# Antibody Fv variants against a DUF427 domain-containing protein

The binder, an antibody Fv, covers a patch of strands and adjoining loops on a DUF427 domain-containing protein. This surface mixes charged side chains with aromatic rings, prolines and threonines. Every structure and every verdict on binding here comes from computation, not experiment.

Target sequence: MTRQCLDKDIKIRPAKGRVHVMFDDAEIGSSLNALELDEPGAPLRIYLPREDVREDVLERSETRTTCPYKGEAHYYTLKTLTADGPDQVWYYPDPCPLVEPIRDHLAFWGDKIEYRYSEV

Starting Fv: VH: QVQLQQSGPRLVRPSQTLSLTCAISGDSVSSKISAWSWIRQSPSRGLEWLGRTYFDSSVKNKYAVSVESRITVNPDTSRNQFTLQLNSVTPEDTALYYCAREFYAGDYPSEFDYWGQGTLVTVSS VL: QSALTQPASVSGSPGQSITISCTGTSSDVGVSILLHWYQQHPDKAPKVLLYELSKRPSGVSSRFSGSKSGNTASLTISGLQAEDQADYHCQSLDSNYNAVFGGGTKLTVL

Folding the sequences together gives this model.
């Protein structure tokens, strides 16, 4: 199977400061090395290195989606003591060359997801 | 269970502004996993997407090129609804207008999984 | 014209299988996992029939299936029934995530 990676003006840049990812008001990750992914026509996405995210809240999901610009996305369900977040975490285990910097990074999106920023 | 209920006038004169409202129940207009769109349908052009509003730290909008100079889509979080305003209408804007929820599957917009009942708007003098 | 081309009409007899095509005509709008199918009965709003090329929502009959070959998506209806008489629309996204609908196909059941 040959995966196609189409061109798009996607910009990836370091986030400023420390990025905190909150789920239901609990911190699930924190990083000084977060990336901003700015894709035309899509919301700004924040990607955190996998090692900066709490592993104990990530449950494997069988959900797969394929983006023609970024590759095949794999998902986790968030599981905390207070809430579940089905498929609210994704990553690209083999990203398209255009977005190679998001390899080994996780993104978060859902109704209970918040990003908070602090200066270092 | 998500439901979309449309309201607004059915007759608009040329050069006026077409205004429609879509009230949401079973979801929030400010939901970060949904986008809210207007789509119209005419015999000559079929289904035509007009634009969406969604939340990404703030309100964001995306409009079809064909109407971008005349369209505004606004969410109203206090009433849990969103509106369409289409300025300077002509008879070519006569169509059946739908509001719809765009399910946001992870990293990109996905299918329109809930639709309003439709509002036939006639633009005529 | 739409960047997604569908035949204007298709017909079949009860019990037959029919296929409705949706072909991308622009490099900016491709037939991919971003493509969905909608069924629309007269005087009703469209409803999702298949999403992401071939996935069926709960309540949609397994008689409806989807596939793609190259830049053409296909909706196949097996065991055609009278209630399948409707308009069918494909929809995808361009590279800026503008939604794009095909022209629609009217299915007539004998």
């Amino acid at each position: 199977m040959t995966r196609q990676c189409l061109d798009k003006d996607i910009k990836i840049r370091p986030a400023k400061g420390r990025v905190h990812v909150m789920f239901d008001d609990a911190e699930i990750g924190s990083s000084l090395n977060a990336l901003e992914l700015d894709e035309p026509g899509a919301p700004l996405r924040i990607y955190l290195p996998r090692e900066d995210v709490r592993e104990d809240v990530l449950e494997r999901s069988e959900t797969r989606t394929t983006c023609p610009y970024k590759g095949e996305a794999h998902y986790y369900t968030l599981k905390t003591l207070t809430a579940d977040g089905p498929d609210q975490v994704w990553y690209y285990p083999d990203p398209c060359p255009l977005v190679e910097p998001i390899r080994d990074h996780l993104a978060f999106w859902g109704d209970k997801i918040e990003y908070r920023y602090s200066e270092v | 269970q998500v439901q979309l209920q449309q309201s607004g006038p059915r007759l608009v004169r040329p050069s006026q502004t077409l205004s429609l409202t879509c009230a949401i129940s079973g979801d929030s207009v400010s939901s970060k996993i949904s986008a809210w769109s207007w789509i119209r349908q005419s015999p000559s052009r079929g289904l035509e997407w007009l634009g969406r509003t969604y939340f990404d730290s703030s309100v964001k909008n995306k409009y079809a090129v064909s109407v971008e100079s005349r369209i505004t889509v606004n969410p109203d979080t206090s009433r849990n609804q969103f509106t369409l305003q289409l300025n300077s209408v002509t008879p070519e804007d006569t169509a059946l207008y739908y509001c719809a929820r765009e399910f946001y599957a992870g990293d990109y917009p996905s299918e329109f999984d809930y639709w309003g009942q439709g509002t036939l708007v006639t633009v005529s003098s | 014209q739409s960047a997604l081309t569908q035949p204007a009409s298709v017909s079949g007899s009860p019990g037959q299988s029919i296929t409705i095509s949706c072909t991308g005509t622009s490099s900016d709008v491709g037939v991919s996992i971003l493509l969905h199918w909608y069924q629309q009965h007269p005087d009703k709003a469209p409803k999702v029939l298949l999403y992401e090329l071939s996935k069926r929502p709960s309540g949609v009959s397994s008689r409806f299936s989807g596939s793609k070959s190259g830049n053409t998506a296909s909706l196949t209806i097996s065991g055609l029934q009278a209630e399948d008489q409707a308009d069918y629309h494909c929809q995808s996204l361009d590279s800026n995530y503008n939604a794009v609908f095909g022209g629609g196909t009217k299915l007539t059941v004998l």

Numbering is sequential along each chain, not an antibody scheme. Binder residues are marked heavy-chain or light-chain. Each mutant is built on and compared with the incumbent, the best design so far.

Mutant 1. What happens to predicted binding with F to W at heavy-chain position 55 is that it stays about level. Either ring in this CDR-H2 position only grazes target W109, so the extra bulk seems to find no use. The starting Fv remains the incumbent.

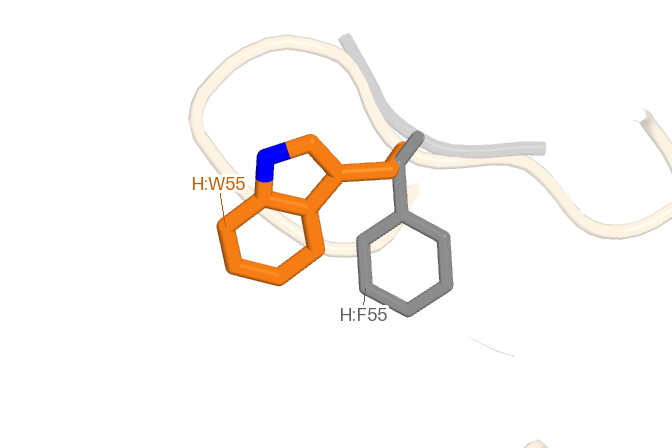
Heavy-chain F to W at position 55, old side chain gray and new orange, with no target residue (blue in other close-ups) near enough to draw. The close-ups each come from a single predicted structure, whose polar contacts are dashed; the text follows the consensus of the predictions, so the two can differ.

Mutant 2. The mutant with Y to F at heavy-chain position 108 looks like a wash in the model. This CDR-H3 ring loses its hydroxyl and spreads from target T65 onto T66 and C67 as well, to no evident benefit. The tyrosine stays.

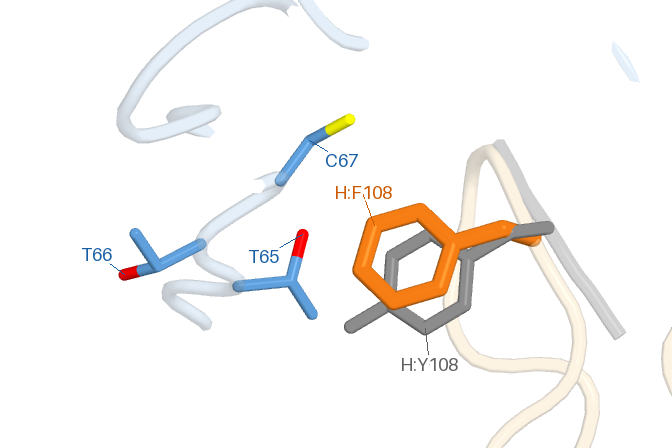
Heavy-chain Y to F at position 108, with target T65, T66 and C67.

Mutant 3. The thing to know about G to L at heavy-chain position 106, D to L at heavy-chain 107 and Y to W at light-chain 97 is that together they greatly weaken the predicted interaction. In the incumbent's CDR-H3, the glycine backbone hydrogen-bonds to target R45, and the aspartate forms salt bridges with R45 and K70. The CDR-L3 tyrosine hydrogen-bonds to target E39. The mutant cannot be placed reliably, so its own contacts are unknown, and it is dropped.

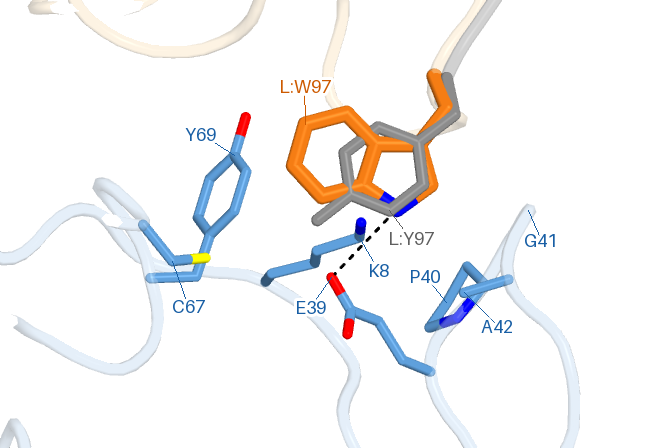
Light-chain Y to W at position 97, with target E39, G41, A42 and Y69.

Mutant 4. The binder with D to W at both heavy-chain position 107 and light-chain position 94 is predicted to fall far short of the incumbent. Light-chain D94 only brushes target Y69, so losing the heavy-chain salt bridges is a plausible cause, though no dependable structure confirms it.

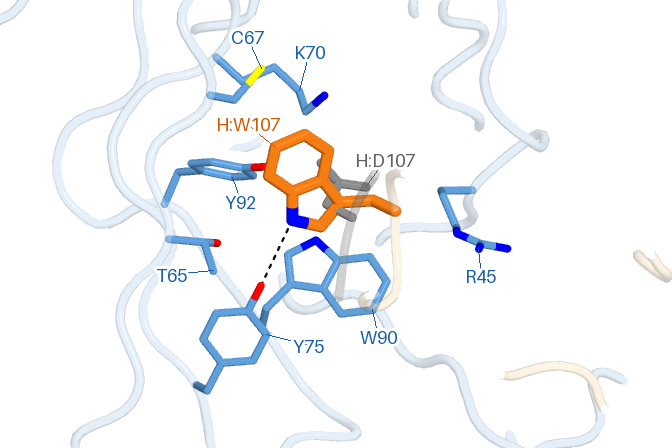
Heavy-chain D to W at position 107, with target R45, K70, W90 and Y92.

Mutant 5. G to I at heavy-chain position 106, with E to Y at light-chain 52, appears to have little effect on computed binding. The isoleucine keeps the backbone bond to target R45 and adds contact with Y75 and W90. The CDR-L2 tyrosine rests on target T65, which the glutamate hardly reached. Losses elsewhere, including CDR-H1 contacts with target G110 and D111, may cancel these gains. Neither replacement is kept.

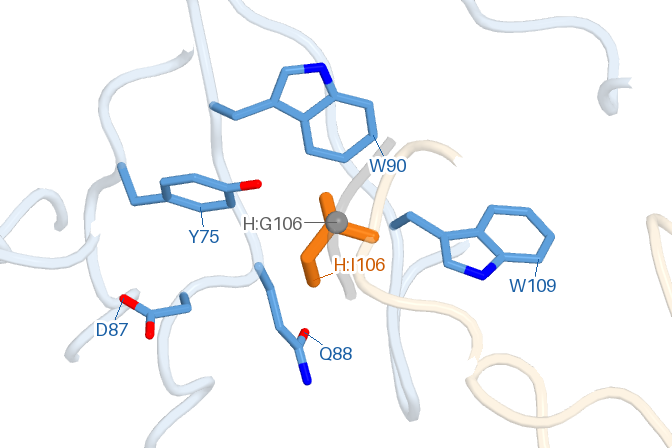
Heavy-chain G to I at position 106, with target Y75, Q88 and W90.

Mutant 6. With D to Y at light-chain position 94 and Y to K at light-chain 97, predicted binding goes sharply down. The incumbent's light-chain Y97 lies against target E39, G41 and A42. Lysine could in principle pair with that glutamate but lacks a flat ring to cover the loop. With no trustworthy placement for the mutant, that explanation is tentative.

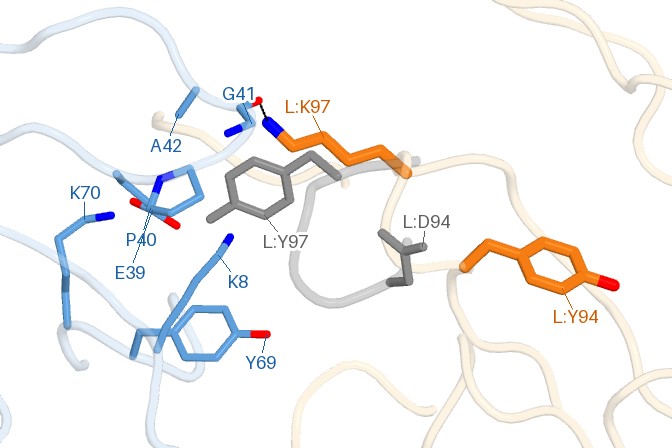
Light-chain D to Y at position 94 and Y to K at 97, with target E39, G41, A42 and Y69.

Mutant 7. Honestly, Y to I at heavy-chain position 54 looks like a draw in the prediction. The CDR-H2 tyrosine leans on target P43, whereas isoleucine finds no lasting partner. Heavy-chain D56 also leaves that proline, but heavy-chain V59 moves onto it, perhaps compensating. The incumbent stands.

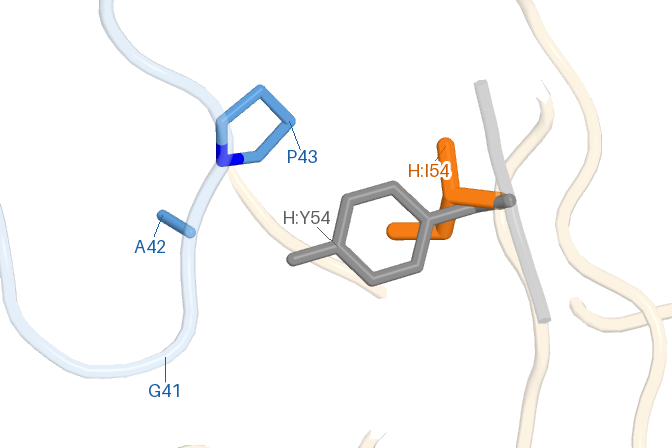
Heavy-chain Y to I at position 54, with target G41, A42 and P43.

Mutant 8. The thing to know about K to I at heavy-chain position 32 and D to I at heavy-chain 107 is that they weaken the modelled interaction. The CDR-H1 lysine lies against target W109 and bonds through its backbone to W109 and D111. Isoleucine could keep backbone bonds, but cannot replace the aspartate's charge. The mutant's binding geometry is uncertain, so blame cannot be divided.

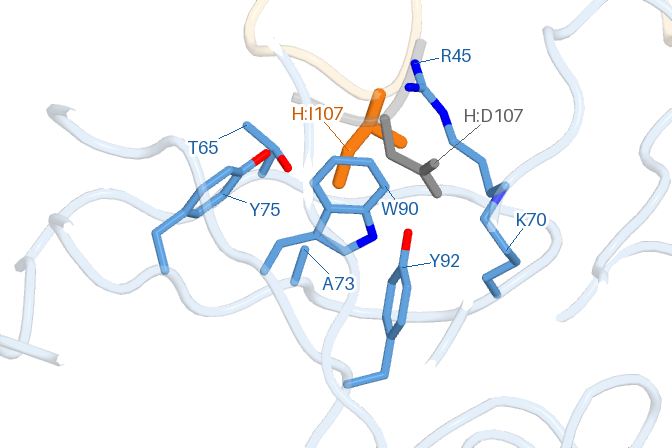
Heavy-chain D to I at position 107, with target R45, K70 and W90.

Mutant 9. The binder with D to I at light-chain position 94 and Y to K at light-chain 97 underperforms the incumbent by a wide computed margin. No reliable complex emerges. The shared lysine may explain the resemblance to mutant 6, but both mutants also remove light-chain D94.

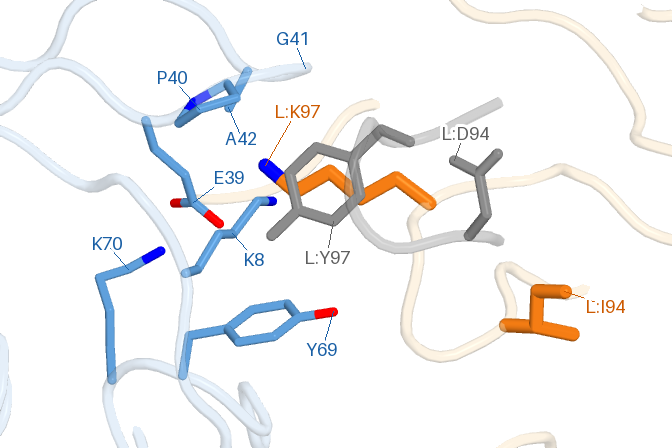
Light-chain D to I at position 94 and Y to K at 97, with target E39, Y69 and K70.

Mutant 10. D to M at heavy-chain position 107, with Y to G at light-chain 97, appears to impair predicted binding severely. Methionine offers target R45 and K70 no charge, and glycine has no side chain to lay against target E39, G41 and A42. Either loss could matter, and the new contacts cannot be established. The starting Fv is still the incumbent.

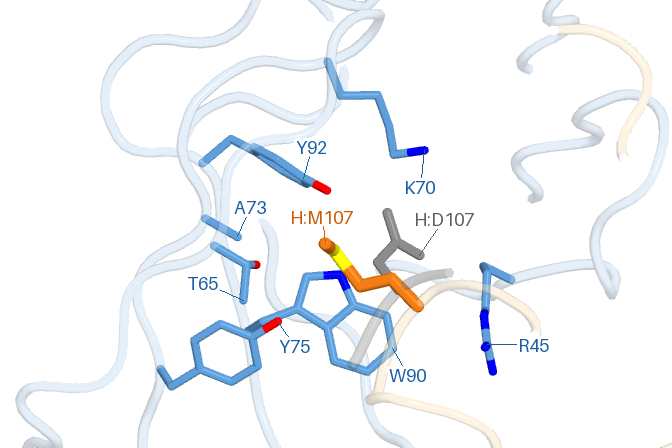
Heavy-chain D to M at position 107, with target R45, K70 and Y92.

Mutant 11. What happens to predicted binding with I to E at light-chain position 33 is that it goes up a great deal. Both side chains in this CDR-L1 position sit against target T66, while heavy-chain Y108 shifts from target T65 to C67. A polar, acidic residue may suit the threonine's surroundings better than a hydrocarbon, but the contacts do not explain the size of the gain. This mutant becomes the incumbent.

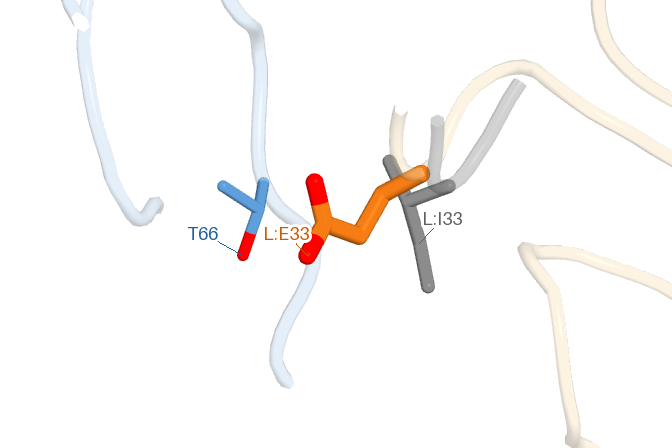
Light-chain I to E at position 33, with target T66.

Mutant 12. The mutant with L to H at light-chain position 34 looks like a wash by computation. Leucine rests on target P68, whereas histidine meets T65 and hydrogen-bonds to the T66 backbone. Light-chain E33 gains a bond to target T66, but heavy-chain G106 loses its bond to target R45. The trade seems even, and leucine stays.

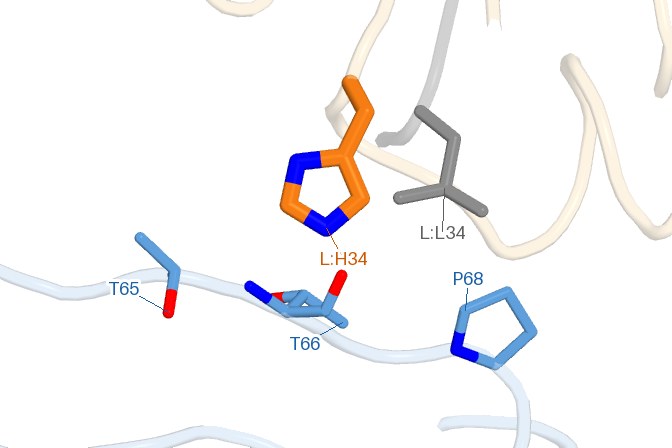
Light-chain L to H at position 34, with target T65, T66 and P68.

Mutant 13. The thing to know about D to V at heavy-chain position 107 is that it weakens the predicted interaction. Valine still touches target W90 but gives up the salt bridges to R45 and K70 and the hydrogen bond to Y92. Heavy-chain D56 picks up target R45, evidently without making up the loss. As a lone replacement, this is the clearest sign that the site prefers a carboxylate, and the aspartate stays.

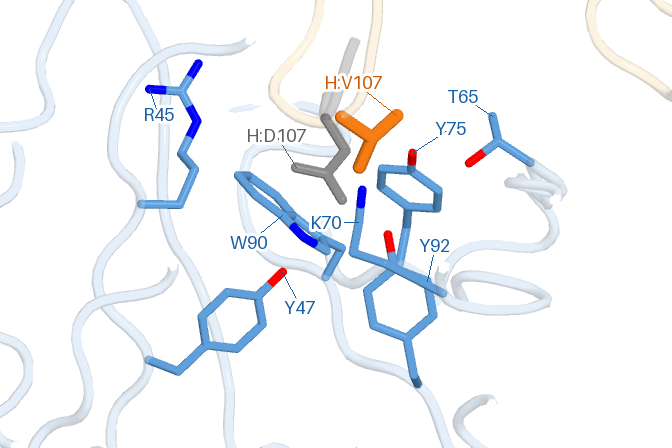
Heavy-chain D to V at position 107, with target R45, K70, W90 and Y92.

Mutant 14. The binder with S to T at heavy-chain position 31, I to L at heavy-chain 33 and E to D at light-chain 33 is predicted to outbind the incumbent. Threonine preserves serine's hydrogen bond to target D111, and leucine, like isoleucine, only skims the surface around target G110. The shorter acid adds a hydrogen bond to target T66, which may help, though no replacement is isolated. All three carry forward.

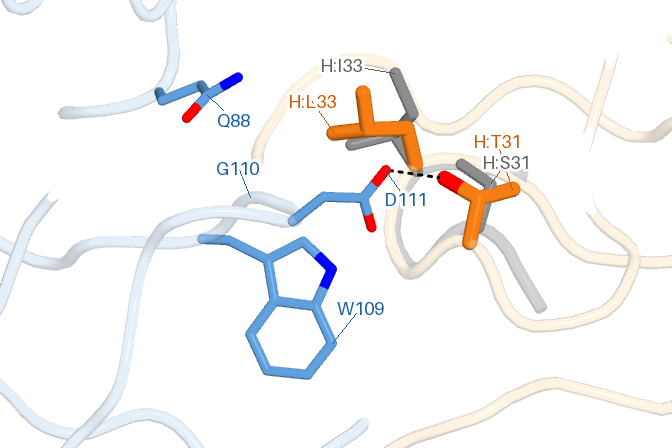
Heavy-chain S to T at position 31 and I to L at 33, with target Q88, W109, G110 and D111.

Mutant 15. Combining G to P at heavy-chain position 106, D to M at heavy-chain 107 and Y to I at light-chain 97 appears to impair modelled binding heavily. Proline settles against target Y75 and W90, and methionine against A73, W90 and Y92, but the aspartate's salt bridges are gone. Isoleucine keeps target G41 and A42 while losing E39, which heavy-chain Y108 takes over. Nonpolar contact seems a poor substitute for charge pairing here, and the incumbent holds.

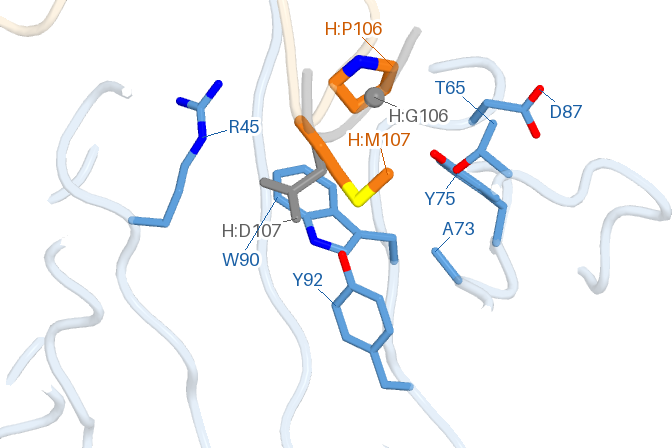
Heavy-chain G to P at position 106 and D to M at 107, with target R45, A73, Y75, W90 and Y92.

Mutant 16. With D to E at light-chain position 33 and S to Y at light-chain 95, expected binding goes up. Glutamate stays against target T66 without the aspartate's hydrogen bond. The CDR-L3 tyrosine keeps serine's backbone bond to target K8, lies across K8 and P40, and hydrogen-bonds to the D9 backbone. That reach may underlie the gain, though the replacements come together and heavy-chain Y108 also gains a bond to the target T66 backbone. Both are kept.

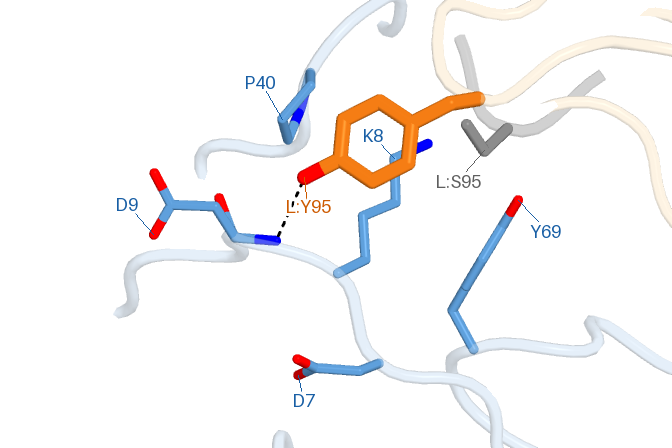
Light-chain S to Y at position 95, with target K8, D9 and P40.

Mutant 17. The mutant with Y to H at heavy-chain position 108 and Y to S at light-chain 95 looks like a step backward in the prediction. Histidine still meets target C67 but loses the bond to the T66 backbone, and serine retains only its backbone bond to target K8. Heavy-chain D107 also loses its salt bridge to target R45. Either shortened side chain could be responsible, and neither is kept.

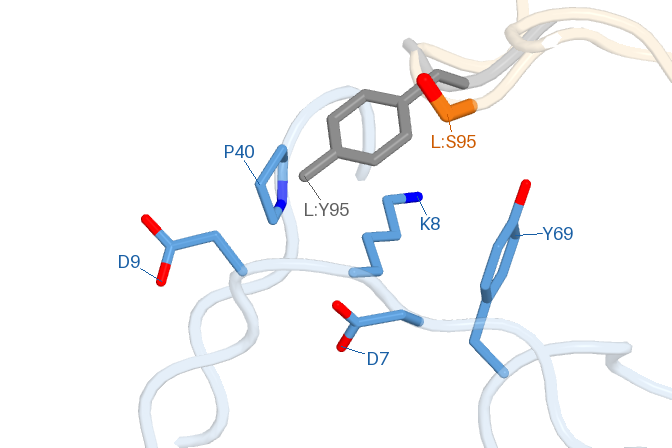
Light-chain Y to S at position 95, with target K8, D9 and P40.

The best design overall is mutant 16, which has a confidently modelled interface and is predicted to bind far better than the start. It carries S to T at heavy-chain position 31, I to L at heavy-chain 33, I to E at light-chain 33 and S to Y at light-chain 95.

Final Fv: VH: QVQLQQSGPRLVRPSQTLSLTCAISGDSVSTKLSAWSWIRQSPSRGLEWLGRTYFDSSVKNKYAVSVESRITVNPDTSRNQFTLQLNSVTPEDTALYYCAREFYAGDYPSEFDYWGQGTLVTVSS VL: QSALTQPASVSGSPGQSITISCTGTSSDVGVSELLHWYQQHPDKAPKVLLYELSKRPSGVSSRFSGSKSGNTASLTISGLQAEDQADYHCQSLDYNYNAVFGGGTKLTVL

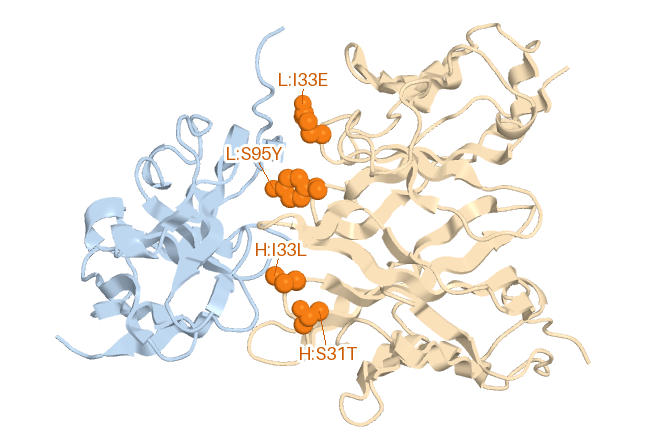
The whole final complex, target pale blue and binder pale orange, with side chains that differ from the start as orange spheres.

Against this target, the predictions favor an aspartate at heavy-chain 107, paired with target R45 and K70, and an acidic residue rather than isoleucine at light-chain 33, beside target T66. They also favor tyrosines at light-chain 95 and 97, whose rings and hydrogen bonds suit the target loops around K8 and E39, although that evidence comes from combined replacements. Heavy-chain 31 and 32 hold the region around target W109 and D111 with a small hydroxyl side chain and a lysine's backbone and flank. The replacements tried at heavy-chain 54 and 55 and light-chain 34 change little, as does phenylalanine at heavy-chain 108. The predictions argue against hydrophobic residues at heavy-chain 107, even ones that add nonpolar contact, and against giving up light-chain Y97, since every mutant lacking it fares far worse.